Fitting an antibody to an acidic, partly hydrophobic face of a glutaredoxin

A surface that mixes leucines and tyrosines with acidic side chains asks two things of a binder. It has to cover the nonpolar groups, and it has to replace the hydrogen bonds that nearby carboxylates and hydroxyls give up when water is pushed aside. This site on the glutaredoxin from Endozoicomonas montiporae posed that problem for an antibody Fv. Every structure and binding effect described here was computed rather than measured.

Target sequence: MRITMVKKRMADGLHCKKCIDVQKRLEESGFVSRITHFADYVENDAGSEGALLADYYQVDKAPFFIVEEEGKEARIYTIYFKLVKDVLEKTAA

Starting Fv: VH: QVQLVESGGGVVQPGRSLRLSCAASGFTISSYDMHWVRQTPDRGLEWVAIIRFLGGRKFYADSVKGRFTISRDNYKNTLYLQMNSLRAEDTAVYFCARPLQGAVPFSAMKYWGQGTLVTVSS VL: DIQMTQSPSTLSASVGDRVTITCRASQSVNEYLAWYQQKPGKAPKLLIYKGKKSDTGVPSRFSGSGSGTEFTLTISGLQPDDFVTYYCLQVFRGNTFGQGTKVEIK

Predicted starting complex, target first:
């Protein structure tokens, strides 16, 4: 299972407020180690990895998560609580 | 076994149209991003078009935008390239190609047909 | 748009030689670069993907390295069937082939 977190990086070089809050929740819950890859959606850079992922999966929110499992379609989560309930709590490391 | 077979190539005059087909077997064409790639002896390989698995979104090389249309028929398991307003520089062998992995971005093309020749000359 | 610059365009070598082919991207493509071999009259054959991963059945003499903007394909111990054309392809920001490298017998 691969879990990618896409965070928006603002023009000032900092992550968006919601991205910071969700990152903190992941750290406090002990789930941050379950995130296998981080990608930045860089504001005003459509060629950034996070922007390309957002375009491919047609996601207009940040942060979001891409959950990939062998033989299954990717699952997209834009709500942290749903990621926890549907994925992180059910597939304990 | 994954197999791709192109057809519909031929000799046409500039300004005319031609439709290429790519028959797929051993996999479901709608489960993959699908590509057209062309080749000439002097310019090598050139990517032409993609139809994405998700949403069927279509993207083209600048050299063919507005003239070529990629499409698929999921019932026939077939990919198409409609080529309009053909030019001499469109003369090439045309390949269809499937990525290594389905339904993910950034996947290299692994399975190719043997190509079909399009010659545009007056 | 990302440009791929492949070098050299032509390479002369002998059976048993070690050769290196380079691709440079105008912008980072992260790891998402593939290498292809193509024999005359045939479709391209995938050798390497994600910069360094060998496709199934590819001989171990073919290896890839690099990331970001610079990638290399190394062929260690050239065989008679290796005197053909090689292409790189970036798949990170659209799809862009390099111009190709023809490996010729000296």
């Amino acid at each position: 299972m691969r879990i990618t977190m896409v965070k928006k990086r603002m023009a000032d070089g900092l992550h968006c407020k919601k991205c910071i809050d969700v990152q903190k929740r992941l750290e406090e819950s002990g789930f941050v180690s379950r995130i296998t890859h981080f990608a930045d959606y860089v504001e005003n850079d459509a060629g950034s990895e996070g922007a390309l992922l957002a375009d491919y999966y047609q996601v207009d929110k940040a942060p979001f998560f891409i959950v990939e499992e062998e033989g299954k379609e990717a699952r997209i989560y834009t709500i942290y609580f749903k990621l926890v309930k549907d994925v992180l709590e059910k597939t304990a490391a | 076994q994954v197999q791709l077979v192109e057809s519909g190539g031929g000799v046409v005059q500039p300004g005319r149209s031609l439709r290429l087909s790519c028959a797929a077997s051993g996999f479901t064409i709608s489960s993959y991003d699908m590509h057209w790639v062309r080749q000439t002896p002097d310019r090598g390989l050139e990517w032409v078009a993609i139809i994405r698995f998700l949403g069927g979104r279509k993207f083209y090389a600048d050299s063919v935008k507005g003239r070529f249309t990629i499409s698929r028929d999921n019932y026939k398991n077939t990919l198409y390239l409609q080529m309009n307003s053909l030019r001499a520089e469109d003369t090439a062998v045309y390949f269809c190609a499937r990525p290594l992995q389905g339904a993910v971005p950034f996947s290299a093309m692994k399975y190719w047909g043997q190509g079909t020749l399009v010659t545009v000359s007056s | 748009d990302i440009q791929m610059t492949q070098s050299p365009s032509t390479l002369s070598a002998s059976v048993g030689d070690r050769v290196t082919i380079t691709c440079r991207a105008s912008q980072s493509v992260n790891e998402y670069l593939a290498w292809y071999q193509q024999k005359p009259g045939k479709a391209p054959k995938l050798l390497i993907y994600k910069g360094k991963k060998s496709d199934t059945g590819v001989p171990s003499r073919f290896s890839g390295s690099g990331s970001g903007t610079e990638f290399t394909l190394t062929i260690s111990g050239l065989q008679p069937d290796d005197f053909v054309t090689y292409y790189c392809l970036q798949v990170f920001r659209g799809n862009t082939f390099g111009q190709g490298t023809k490996v010729e017998i000296k």

Residues are numbered sequentially along each chain, not by an antibody convention. In the starting model, heavy-chain D33, R52, V104 and P105 surrounded target Y56, while heavy-chain R52 and R57 formed salt bridges with target D55. Heavy-chain F106 and light-chain F92 met the same target helix around L52. Each variant was built on the working design, meaning the best one so far, and compared with it.

Heavy-chain F106->I gave a large predicted loss. The phenylalanine, in CDR-H3, had rested against target L52 and L53, and with isoleucine the antibody could not be placed reliably. A shorter, branched side chain probably could not cover both leucines as the ring did. The starting Fv remained the working design.

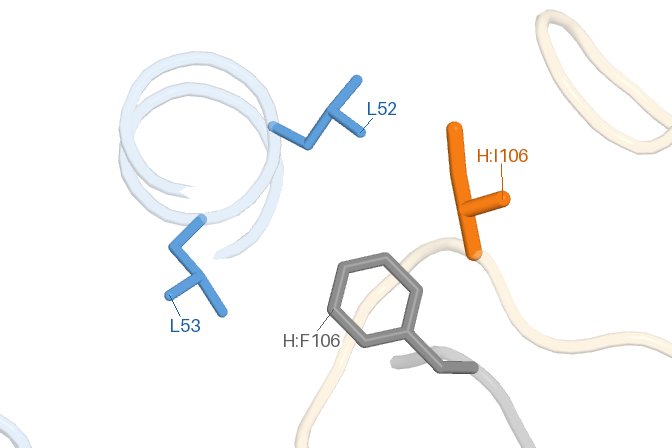
Heavy-chain F106->I beside target L52 and L53, with the old side chain in gray, the new one in orange and target residues in blue. These views use one predicted model apiece and draw its polar contacts as dashes; only those that persist from model to model count as bonds in the text.

Light-chain N30->L was expected to enhance affinity and was carried forward. The CDR-L1 asparagine had only grazed target E49, whereas leucine settled against it, plausibly using the nonpolar stem of the glutamate. Two hydrogen bonds also appeared, from light-chain Y32 to target E49 and from the backbone of heavy-chain A103 to target Y57.

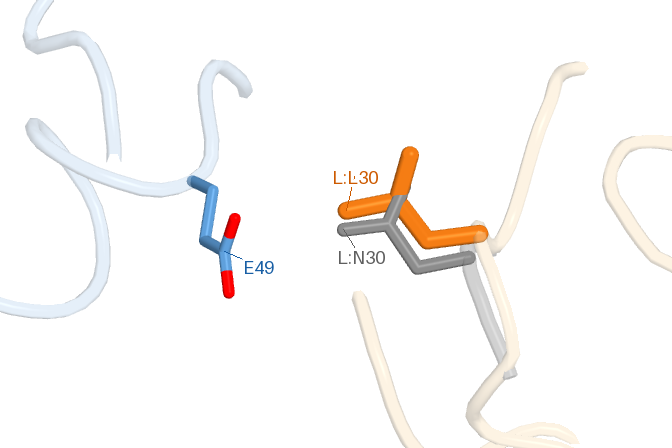
Light-chain N30->L next to target E49.

With heavy-chain D33->V, the Fv was much less likely to bind, by the model, so aspartate stayed. This CDR-H1 residue had both touched target Y56 and hydrogen-bonded to it, and valine could only touch it. Heavy-chain V104 also lost its backbone bond to that tyrosine, although heavy-chain F53 gained contact there. Nonpolar contact apparently could not replace the tyrosine's polar partners.

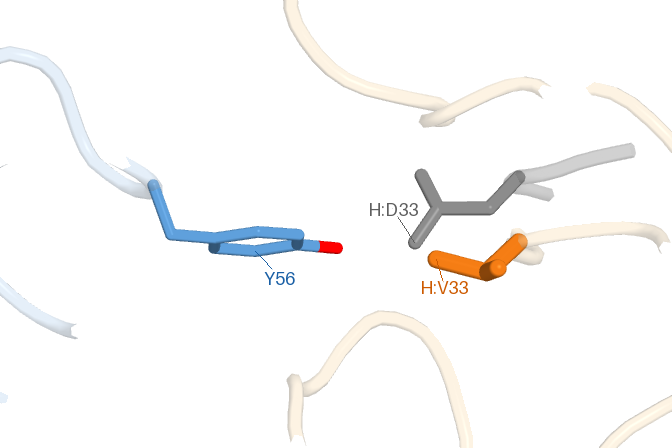
Heavy-chain D33->V with target Y56.

Heavy-chain A103->S brought a predicted gain and joined the working design. This CDR-H3 position kept its backbone bond to target Y57, and serine added contact with target E73 and a hydrogen bond to the backbone of target A74. Light-chain Y32 also came to lie against target E49. A small hydroxyl seems well suited to a backbone group that alanine's methyl could not satisfy.

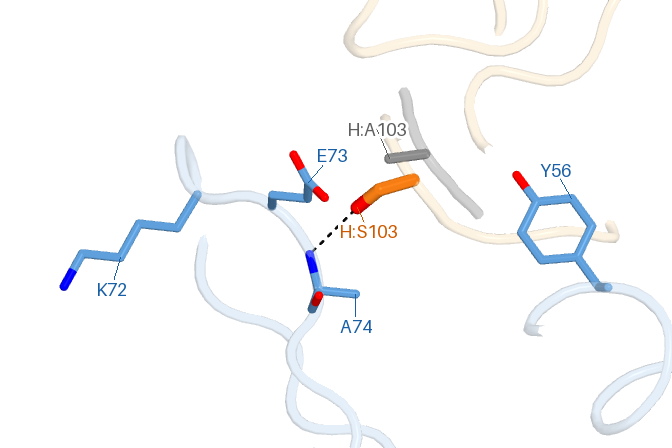
Heavy-chain A103->S among target Y56, K72, E73 and A74.

A variant combining heavy-chain F53->L, heavy-chain S103->R and light-chain L30->M was expected to reduce affinity and was set aside. In CDR-H2, leucine gave up the phenylalanine's contacts with target Y56 and E73. Arginine formed a salt bridge with target E73 but lost both of serine's hydrogen bonds. Methionine still lay against target E49, although the bond from light-chain Y32 to that residue disappeared. The new charge pair may have been too little compensation, but no single mutation could be blamed.

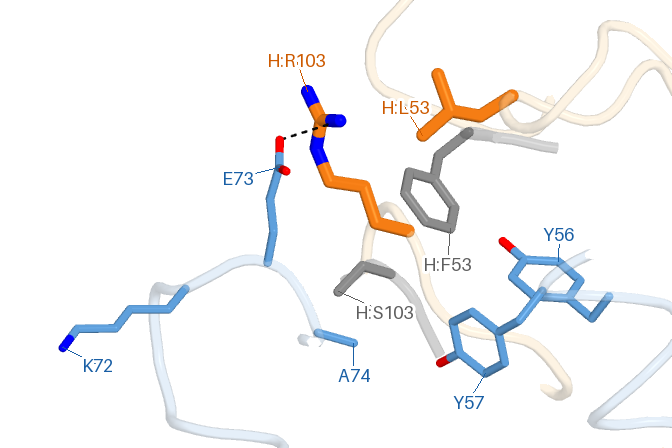
Heavy-chain S103->R and F53->L with target Y56, Y57, K72, E73 and A74.

Together, heavy-chain F53->M, R57->E and P105->F produced a large predicted loss, and none was kept. No dependable complex emerged, so only the old contacts offered clues. Glutamate replaced an arginine that had paired with target D55, inviting repulsion. Phenylalanine added bulk where proline had nestled against target L53, Y56 and Y57, and methionine removed a ring that had touched target Y56 and E73. Any of these could have contributed.

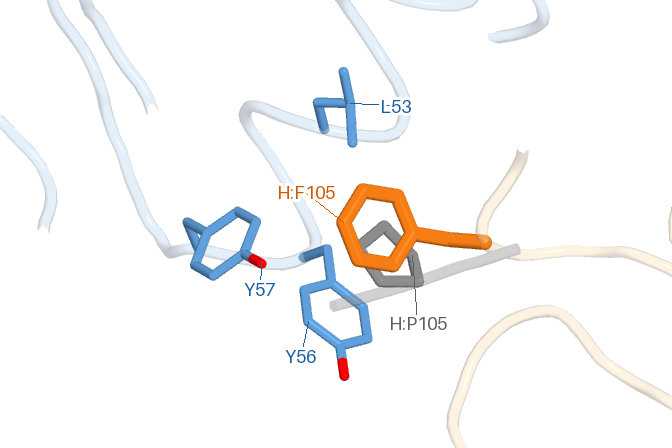
Heavy-chain P105->F near target L53, Y56 and Y57.

Heavy-chain V104->T left predicted binding essentially unchanged, and valine was retained. The backbone bond from this CDR-H3 position to target Y56 persisted, while valine's contact with target E68 became a hydrogen bond. The two side chains have similar shapes, and the new bond may have just repaid the cost of taking its partners out of water.

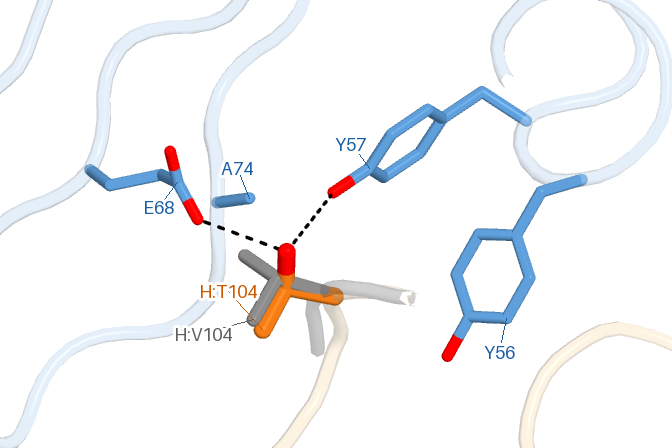
Heavy-chain V104->T with target Y56, Y57, E68 and A74.

Light-chain F92->W was expected to reduce affinity sharply and was dropped. Tryptophan in CDR-L3 still reached target E49 and L52, as phenylalanine had. However, light-chain L30 lost its contact with target E49, light-chain Y32 lost its hydrogen bond there, and heavy-chain F53 parted from target E73. The larger ring probably kept its place at its neighbours' expense.

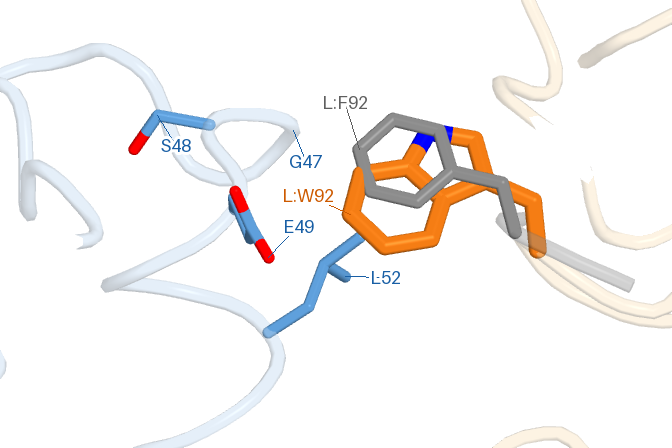
Light-chain F92->W alongside target G47, S48, E49 and L52.

Heavy-chain P105->V made the Fv far less likely to bind, by the model, and was not adopted. Valine touched the same target residues as proline, L53, Y56 and Y57, and only the contact between heavy-chain F53 and target E73 was lost. The contacts did not explain so large an effect, though a branched side chain may have strained the CDR-H3 loop.

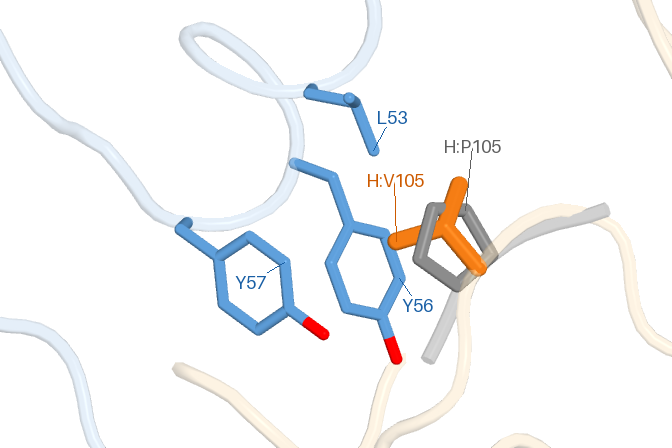
Heavy-chain P105->V beside target L53, Y56 and Y57.

For heavy-chain P105->A, the prediction was about level with the working design, which kept its proline. Alanine no longer reached target L53, but it stayed against target Y56 and Y57 and added a backbone bond to the latter. Heavy-chain L54 gained contact with target Q58. Heavy-chain F53 again left target E73, so that separation alone was unlikely to account for the valine result.

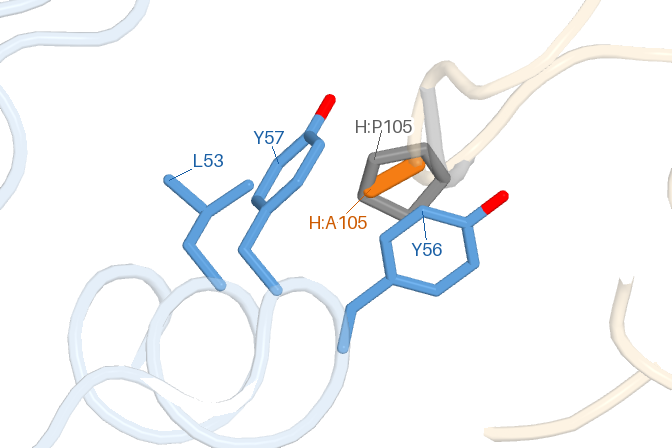
Heavy-chain P105->A with target L53, Y56 and Y57.

A large predicted loss followed heavy-chain P105->R, and proline again stayed. The model found no reliable arrangement of the complex. A long, charged side chain presumably did not fit where proline met a leucine and two tyrosines, even on an acidic target. Taken with valine and alanine, this suggested a position with little spare room.

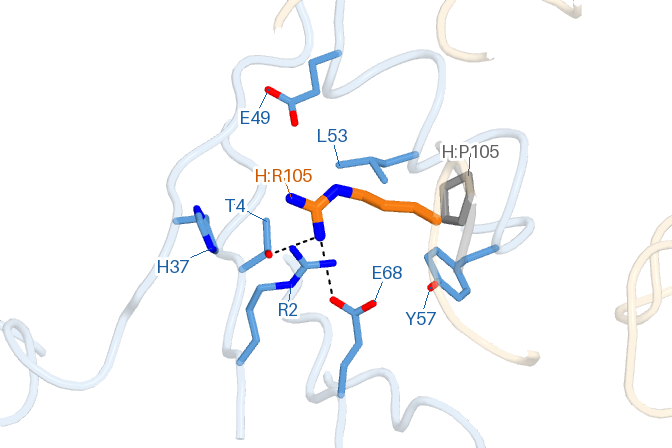
Heavy-chain P105->R amid target residues including E49, L53, Y57 and E68.

Heavy-chain F106->I, now made in the working design with its two accepted mutations, was again expected to reduce affinity greatly and was discarded. Without the ring on target L52 and L53, the binding geometry was once more uncertain. The contacts gained elsewhere apparently could not stand in for it.

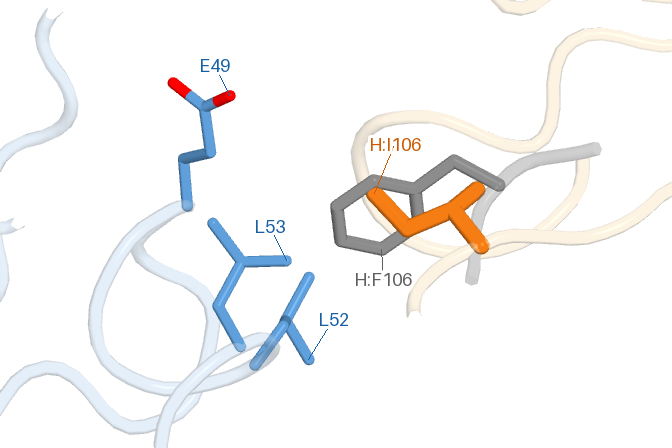
Heavy-chain F106->I near target E49, L52 and L53.

The heavy-chain S103->D variant was less likely to bind, by the model, so serine remained. Aspartate preserved both hydrogen bonds and the contact with target E73, and even added contact with target A74. Lost contacts therefore offered no explanation. A plausible cost was holding a carboxylate beside the negative charge of target E73.

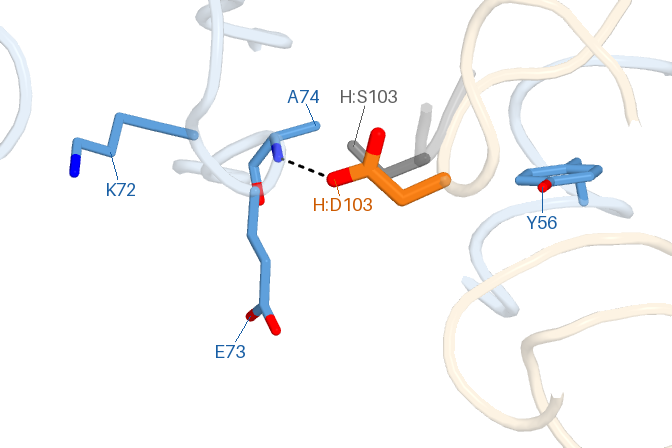
Heavy-chain S103->D among target Y56, K72, E73 and A74.

Light-chain F92->P caused a large predicted loss and went no further. Proline touched target L52 but no longer reached target E49. Farther away, heavy-chain R52 lost its salt bridge to target D55, and heavy-chain S103 lost its backbone bond to target Y57 and its contact with target E73. Removing the aromatic ring and constraining the backbone may have shifted the whole Fv.

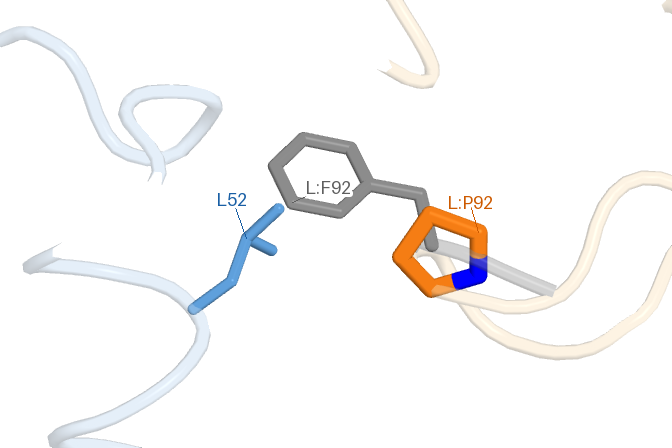
Light-chain F92->P by target L52, with the old binder overlaid on the new pose.

Combining heavy-chain F53->L, V104->A and F106->I was expected to reduce affinity severely, and the working design stood. All three mutations trimmed side chains that had touched the target, at Y56 and E73, at E68, and at L52 and L53, respectively. No trustworthy complex resulted. Heavy-chain F106->I had done the same alone and may have been sufficient, leaving the effects of the other two unknown.

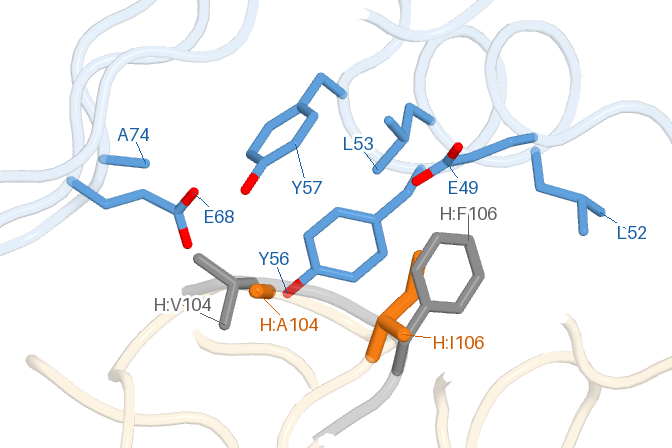
Heavy-chain V104->A and F106->I with target residues including L52, L53, Y56 and E68.

Heavy-chain G102->P, heavy-chain A108->G and light-chain S54->L together gave a predicted gain, and all were carried forward. Glycine had made no lasting contact, whereas proline lay along the target loop at G71, K72 and E73. The other two positions, in CDR-H3 and CDR-L2, had no persistent contact before or after. Heavy-chain S31 gained a hydrogen bond to target E73 as heavy-chain F53 and S103 left that residue. Heavy-chain L54 reached target Q58, and heavy-chain P105 lost target L53. Proline may have helped by adding surface and stiffening CDR-H3, but no variant isolated its share.

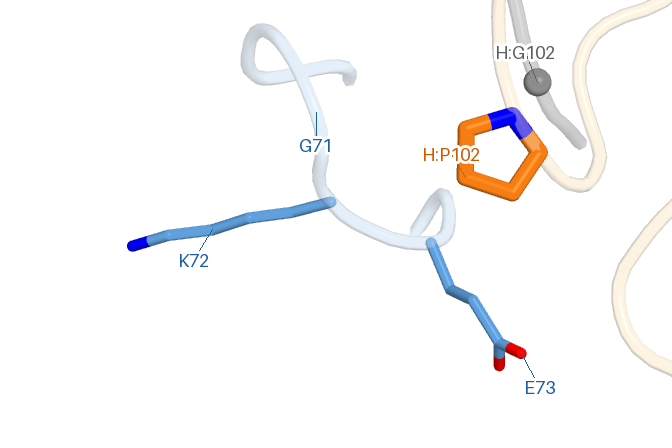
Heavy-chain G102->P beside target G71, K72 and E73.

That variant was the best overall, with a large predicted gain over the start and a confidently modelled interface. It carried heavy-chain G102->P, A103->S and A108->G, and light-chain N30->L and S54->L.

Final Fv: VH: QVQLVESGGGVVQPGRSLRLSCAASGFTISSYDMHWVRQTPDRGLEWVAIIRFLGGRKFYADSVKGRFTISRDNYKNTLYLQMNSLRAEDTAVYFCARPLQPSVPFSGMKYWGQGTLVTVSS VL: DIQMTQSPSTLSASVGDRVTITCRASQSVLEYLAWYQQKPGKAPKLLIYKGKKLDTGVPSRFSGSGSGTEFTLTISGLQPDDFVTYYCLQVFRGNTFGQGTKVEIK

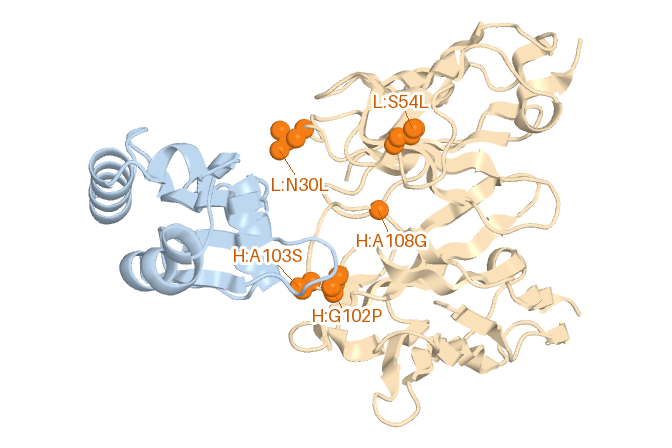
The whole final complex, with the target in pale blue, the binder in pale orange and side chains that differ from the start as orange spheres.

The predictions favored a binder that covered the target helix closely while satisfying its polar groups. That meant phenylalanine at heavy-chain 106 over target L52 and L53, and another at light-chain 92 against target E49 and L52. Around target Y56 and Y57, it meant a hydrogen-bonding aspartate at heavy-chain 33 and a compact proline or alanine at heavy-chain 105. Heavy-chain R52 and R57 supplied positive charge opposite target D55, though neither was mutated alone.

At the edges, the predictions favored leucine at light-chain 30 against target E49 and a small, neutral serine at heavy-chain 103 for the backbone of target A74. Proline at heavy-chain 102 was supported only alongside its two companion mutations, and heavy-chain 104 accepted valine or threonine. The changes to avoid, by the model, were isoleucine at heavy-chain 106, tryptophan or proline at light-chain 92, valine at heavy-chain 33, branched or long side chains at heavy-chain 105, and a negative charge at heavy-chain 103 beside target E73.